Substitutions in a minibinder against a phage Holliday junction resolvase

A tryptophan on one helix, flanked by glutamates and small hydrophobic residues, marks this site on the phage Holliday junction resolvase from Bacillales incertae sedis. All structures and binding effects described here come from computational modelling, and none is measured.

Target: MKTFAGTIRFFVEGVPVPKARPRVVRRPNGSAYAYTPKRTREWEELIAWVARQKIEKPFEGPVRMELTFFLPRPKNGKSPFPVHRFDADNLGKSAIDALNGVAVVDDGQIVELIIRKRYGDPAGVKIEIEAL

Starting binder, 94 residues: SKIEKFRKRLKRIAKLAEKVDPESAEVLKKILKDEELLKSLFKKVRRYSKRAGKNIWYAIIDLFVAFKKNGGNVKNPKKSFEKALKKLLEKEKQ

Here is the predicted structure of the unmutated complex.
Amino acid sequence: MKTFAGTIRFFVEGVPVPKARPRVVRRPNGSAYAYTPKRTREWEELIAWVARQKIEKPFEGPVRMELTFFLPRPKNGKSPFPVHRFDADNLGKSAIDALNGVAVVDDGQIVELIIRKRYGDPAGVKIEIEAL
Amino acid sequence: SKIEKFRKRLKRIAKLAEKVDPESAEVLKKILKDEELLKSLFKKVRRYSKRAGKNIWYAIIDLFVAFKKNGGNVKNPKKSFEKALKKLLEKEKQ
Repeated sequence: MKTFAGTIRFFVEGVPVPKARPRVVRRPNGSAYAYTPKRTREWEELIAWVARQKIEKPFEGPVRMELTFFLPRPKNGKSPFPVHRFDADNLGKSAIDALNGVAVVDDGQIVELIIRKRYGDPAGVKIEIEAL
Repeated sequence: SKIEKFRKRLKRIAKLAEKVDPESAEVLKKILKDEELLKSLFKKVRRYSKRAGKNIWYAIIDLFVAFKKNGGNVKNPKKSFEKALKKLLEKEKQ
């Protein structure tokens, strides 16, 4: 039986930040660890904060997820699409990591994923999650 | 120290929330200016985090959601957070 839980749609305002390769940092004792850059962490935390205000309980079954990223247009940019800025998959990865444990119990639940890059003002990400 | 990490995290959250959740940002700014309230909130967040098995970040979010649901008083948040925590802990016992 399919649920009629419907679709949740919301917008997170802010300049999107893609998932970057973790940096390897050496400790004084010679050991190394990886960490997420501050900008990526802050963006993910903002997404999670907004999502939790909109989503009372994580989706527990399979979902379709659409992510539309609105990037600021550069001053001299005339292209209709932001082809020279951030890879769509890296933008999607940071948002999905932020939503894991908030919008879904586990990101393996995402069985359909659509990621779009656009210019837009305000910059941000439009998030749509639909129970299947 | 753990409380200084908590303070730094709340400062970051308050800055990020200003546009998307200004009521919560206002409450966070008040907490950051009141050392006693900050320490009180830190203890509440840690207690809930341990009971619910959630990391500190999600515990803060849950507490603010409960604060709003229970008619949280932005001008006097201490009492409102005590009520919110009580409600969250009662749910965890059920």

Binder helices 1 and 4 initially surround that tryptophan, target W49, with I13, W57, I61 and F64. Each variant is compared with the parent, the best design so far, and its substitutions are carried forward only if it improves on that parent.

1. K75Y alters a binder loop lysine with no persistent target contact. The variant will presumably bind on par with the parent. The tyrosine finds no partner either, so the position probably lies outside the interface.

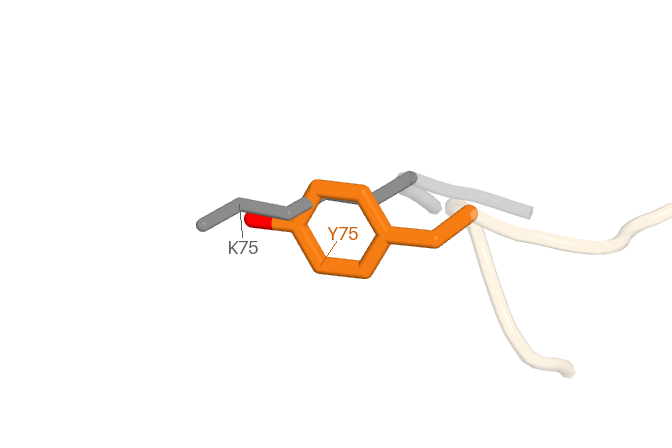
K75Y, with no target residue near enough to draw; close-ups show old side chains in gray, new ones in orange and target residues in blue. Dashes in these pictures mark polar contacts in a single prediction; the text goes by what most predictions agree on, which may be fewer bonds.

2. L32A shortens a leucine in binder helix 2 that has no regular partner on the target. Predicted binding matches the parent's. The alanine also stays clear of the target, leaving the interface with little to gain or lose.

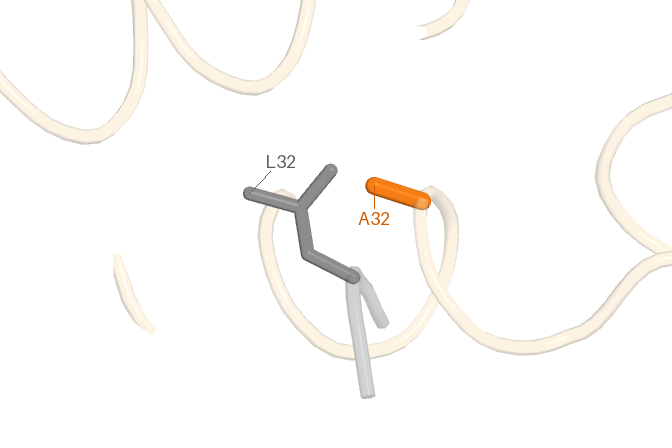
L32A, with no target residue within drawing range.

3. L16W+S24I replaces a helix 1 leucine resting against target E42 and L46, and a helix 2 serine grazing target W49. Modelled engagement likely remains steady. Binder W16 reaches target L46, W49 and V50, while I24 makes no lasting contact. Binder V20 loses target V50, and binder D21 loses its hydrogen bond to target W49, so gains and losses may cancel.

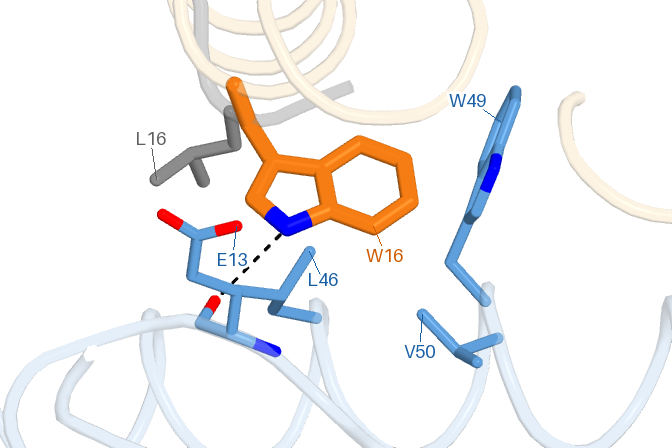
L16W with target E13, L46, W49 and V50, the old binder superimposed on the new pose.

4. R9L removes a helix 1 arginine that has no consistent target contact. The substitution is computed to help binding, and the variant becomes the parent. The leucine has no consistent contact either, so the contacts do not explain the gain.

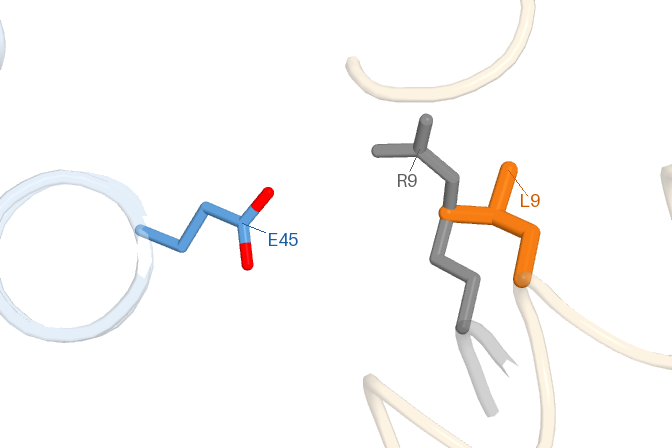
R9L near target E45.

5. I13V+W57E changes a helix 1 isoleucine touching target W49 and a helix 4 tryptophan lying against target E45. The binder is expected to bind less tightly, and the model cannot place it reliably. Valine offers less hydrophobic surface, and the new glutamate could repel target E45, but the two effects cannot be separated.

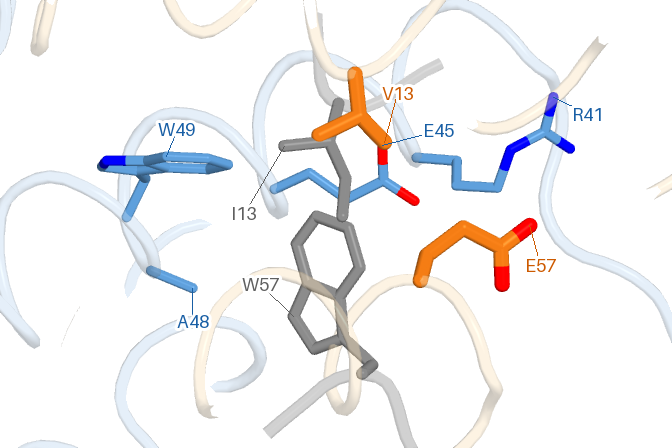
I13V+W57E with target R41, E45, A48 and W49.

6. A17V enlarges a helix 1 alanine that makes no sustained target contact. This yields a much tighter predicted binder, which becomes the parent. V17 now meets target W49, and binder L16 gains contact with target E42, although binder Y58 leaves target V102. The two extra methyl groups plausibly fill a gap beside the indole ring.

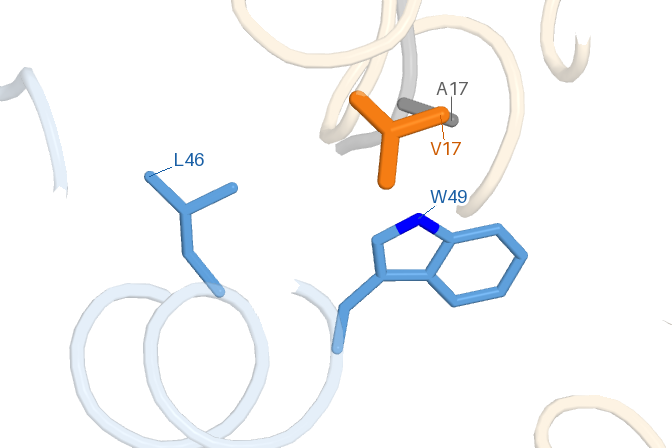
A17V beside target L46 and W49.

7. L16N puts a polar amide in place of the leucine covering target E42, E45 and L46. The variant will presumably bind about as well as the parent. Binder N16 hydrogen-bonds to the backbone of target E42. That bond may offset the lost leucine packing and two further losses, binder I61 with target A48 and binder K68 with target Q53.

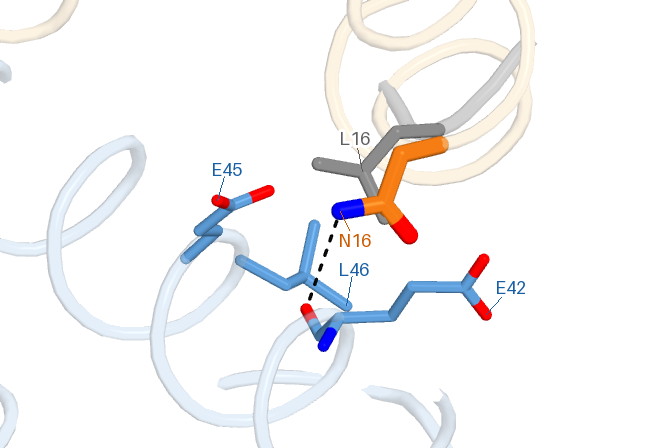
L16N with target E42, E45 and L46.

8. R12M+F64R replaces a helix 1 arginine, which forms a salt bridge with target E45 near the like-charged target R41, and a helix 4 phenylalanine set against target W49. Predicted binding is far weaker than the parent's, with no dependable bound arrangement. Removing the ion pair or placing a charge beside the indole could each be responsible.

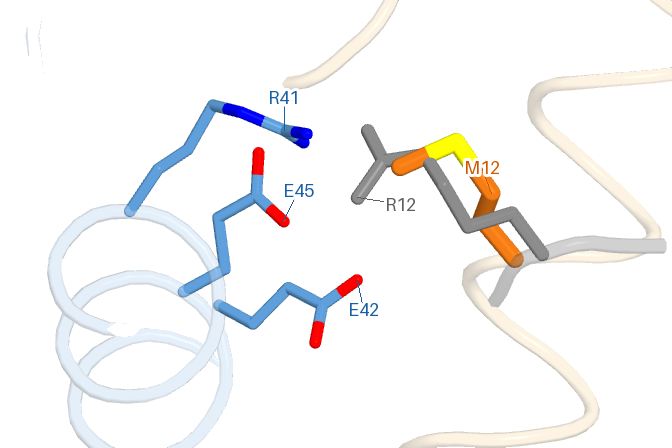
R12M with target R41, E42 and E45, the variant superimposed on the earlier design's pose.

9. L16Y exchanges the leucine contacting target E42, E45 and L46 for an aromatic residue. Modelled engagement likely stays level. The tyrosine keeps all three partners and adds a hydrogen bond to target E45, while neighboring contacts are both gained and lost. Binder position 16 appears tolerant, perhaps because it faces a mixed polar and hydrophobic surface.

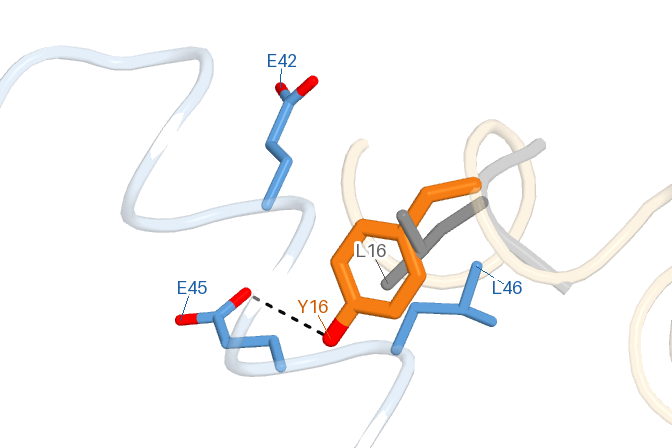
L16Y with target E42, E45 and L46.

10. I13K+V20R introduces positive charges at two helix 1 positions, where isoleucine touches target W49 and valine touches target L46 and V50. The pair is computed to hurt binding greatly. Binder K13 forms a salt bridge with target E45, and R20 hydrogen-bonds to the backbone of target E13 while retaining target L46. Their contacts with target W49 and V50 disappear, suggesting that the polar bonds do not repay the lost hydrophobic packing.

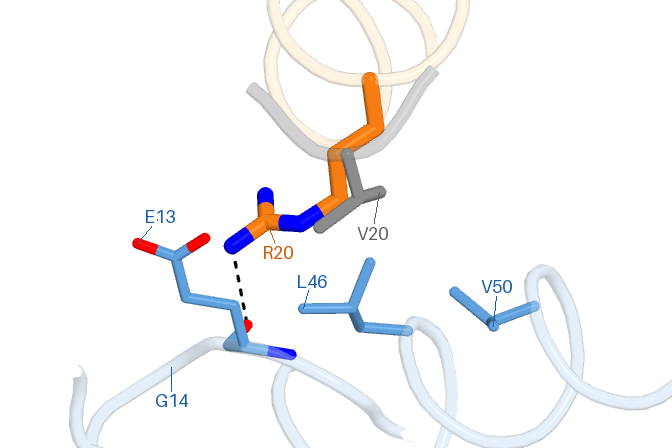
V20R with target E13, G14, L46 and V50.

11. D21H+S24Y replaces a loop aspartate hydrogen-bonded to target W49 and the serine that brushes the same ring. The binder is expected to bind less tightly. Binder H21 keeps the hydrogen bond and touches target Q53, and Y24 leans on target W49. However, binder I61 loses target A48 and binder K68 loses its bond to target Q53, so the added bulk may displace helix 4.

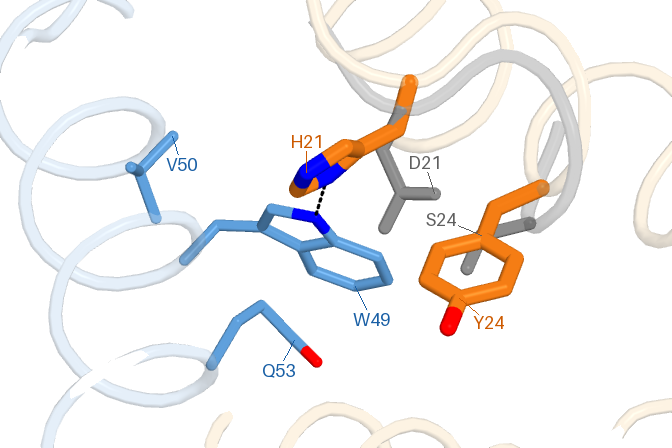
D21H+S24Y with target W49, V50 and Q53.

12. K69N removes a helix 4 lysine that forms a salt bridge with target E56. This yields a binder predicted to be equivalent to the parent. The asparagine has no stable target contact. The bridge apparently contributes little, as is common for ion pairs exposed to water.

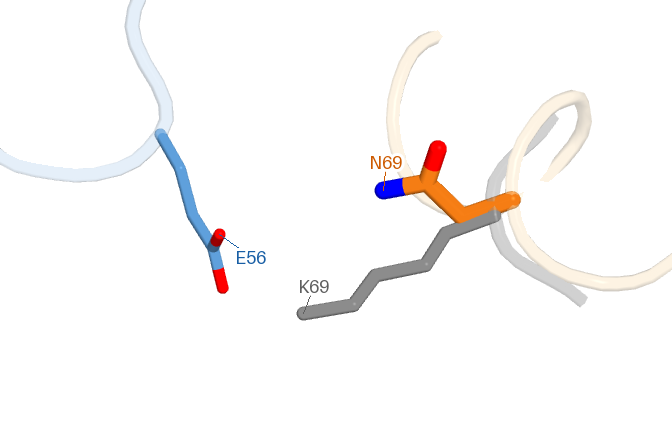
K69N near target E56.

13. R12E+D21V reverses the charge of the arginine paired with target E45 and replaces the aspartate bonded to target W49. The variant will presumably bind far more weakly than the parent. Binder E12 has no persistent contact, and V21 only skims target W49 and V50. Both polar links are gone, and repulsion from the target's glutamates may add to the cost, though neither substitution is isolated.

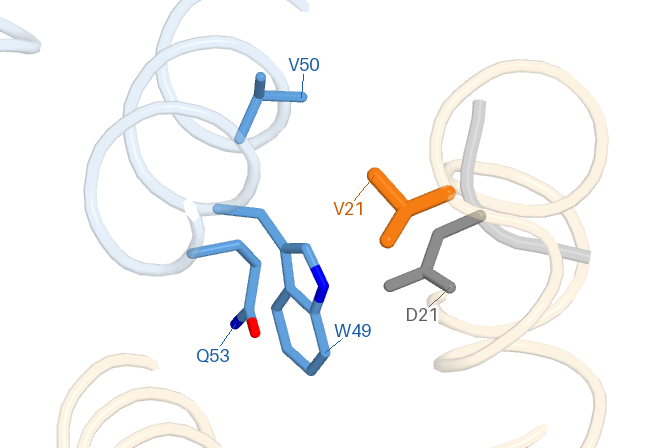
D21V with target W49, V50 and Q53.

14. W57M+V65A trims two helix 4 residues, the tryptophan against target E45 and a valine against target R52 and Q53. Predicted binding is stronger, and the variant becomes the parent. Binder M57 retains target E45, and A65 retains target R52. Binder D21 gains a hydrogen bond to target Q53, binder K68 gains packing against that glutamine, and binder Y58 reaches target A48. Smaller side chains may let the helix settle more closely, but neither can be credited alone.

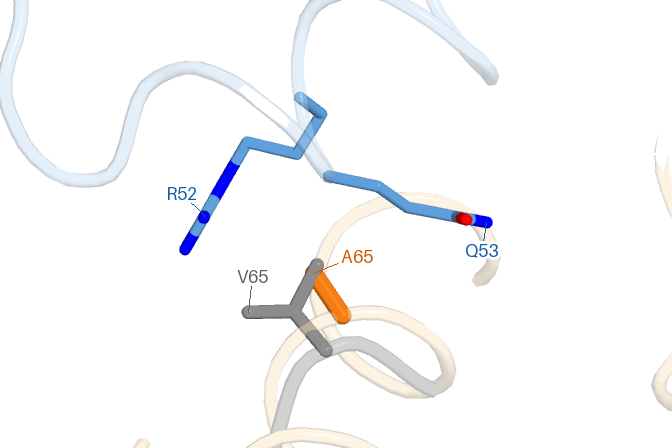
V65A with target R52 and Q53.

15. F64L turns the phenylalanine beside target W49 into an aliphatic residue. Modelled engagement likely fades. The leucine still touches the indole, but binder D21 loses its bond to target Q53. A broad aromatic ring probably fits here better, consistent with the decline in the variant containing F64R.

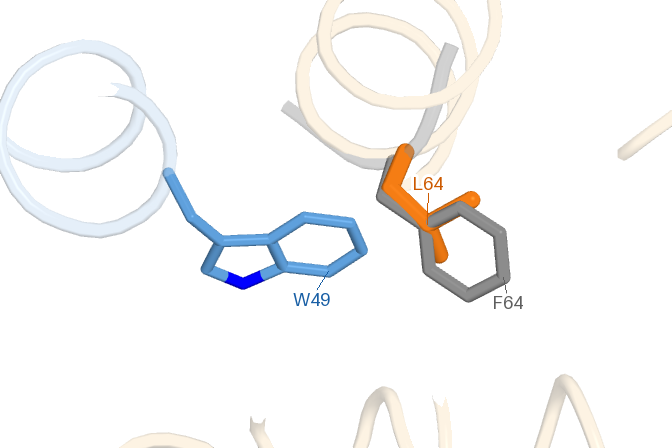
F64L beside target W49.

16. R12P replaces the arginine that now bridges target E42 and E45, close to target R41. The substitution is computed to hurt binding. Proline makes no lasting contact, and binder K68 loses its packing against target Q53. Lost salt bridges would fit all three variants at this position, although proline may also distort helix 1.

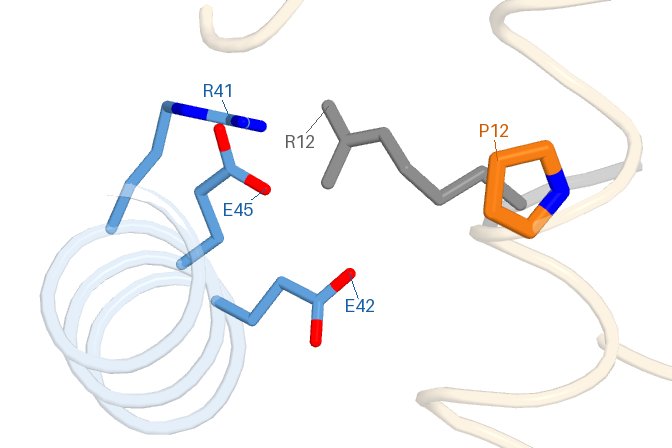
R12P with target R41, E42 and E45.

The best design overall carries R9L+A17V+W57M+V65A. It is predicted to bind far better than the starting binder, and its interface is modelled with confidence.

Final binder: SKIEKFRKLLKRIAKLVEKVDPESAEVLKKILKDEELLKSLFKKVRRYSKRAGKNIMYAIIDLFAAFKKNGGNVKNPKKSFEKALKKLLEKEKQ

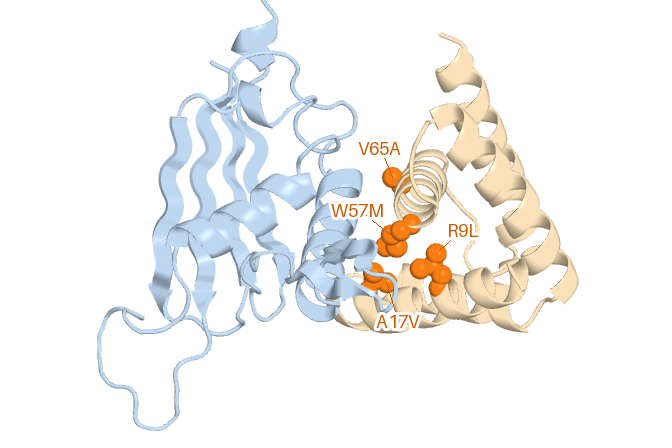
The final complex, with the target in pale blue, the binder in pale orange and side chains that differ from the start as orange spheres.

The predictions favor a close hydrophobic enclosure of target W49, formed by binder I13, V17, I61 and F64, with binder V20 covering target L46 and V50. Valine at 17 and an aromatic ring at 64 have the most direct support. Around this core, they favor an arginine at binder position 12 for target E42 and E45, and a small hydrogen-bond acceptor such as D21 for target W49 and Q53. Binder D62 pairs with target R52 but is untested. The smaller M57 and A65 are favored as a pair, and L9 is favored without an evident contact. Binder position 16 accepts varied side chains, and the single substitutions at 32, 69 and 75 make little difference. On evidence mostly from paired substitutions, the changes to avoid are charges at binder positions 13, 20, 57 and 64, added bulk at 21 and 24 together, and loss of the arginine at 12.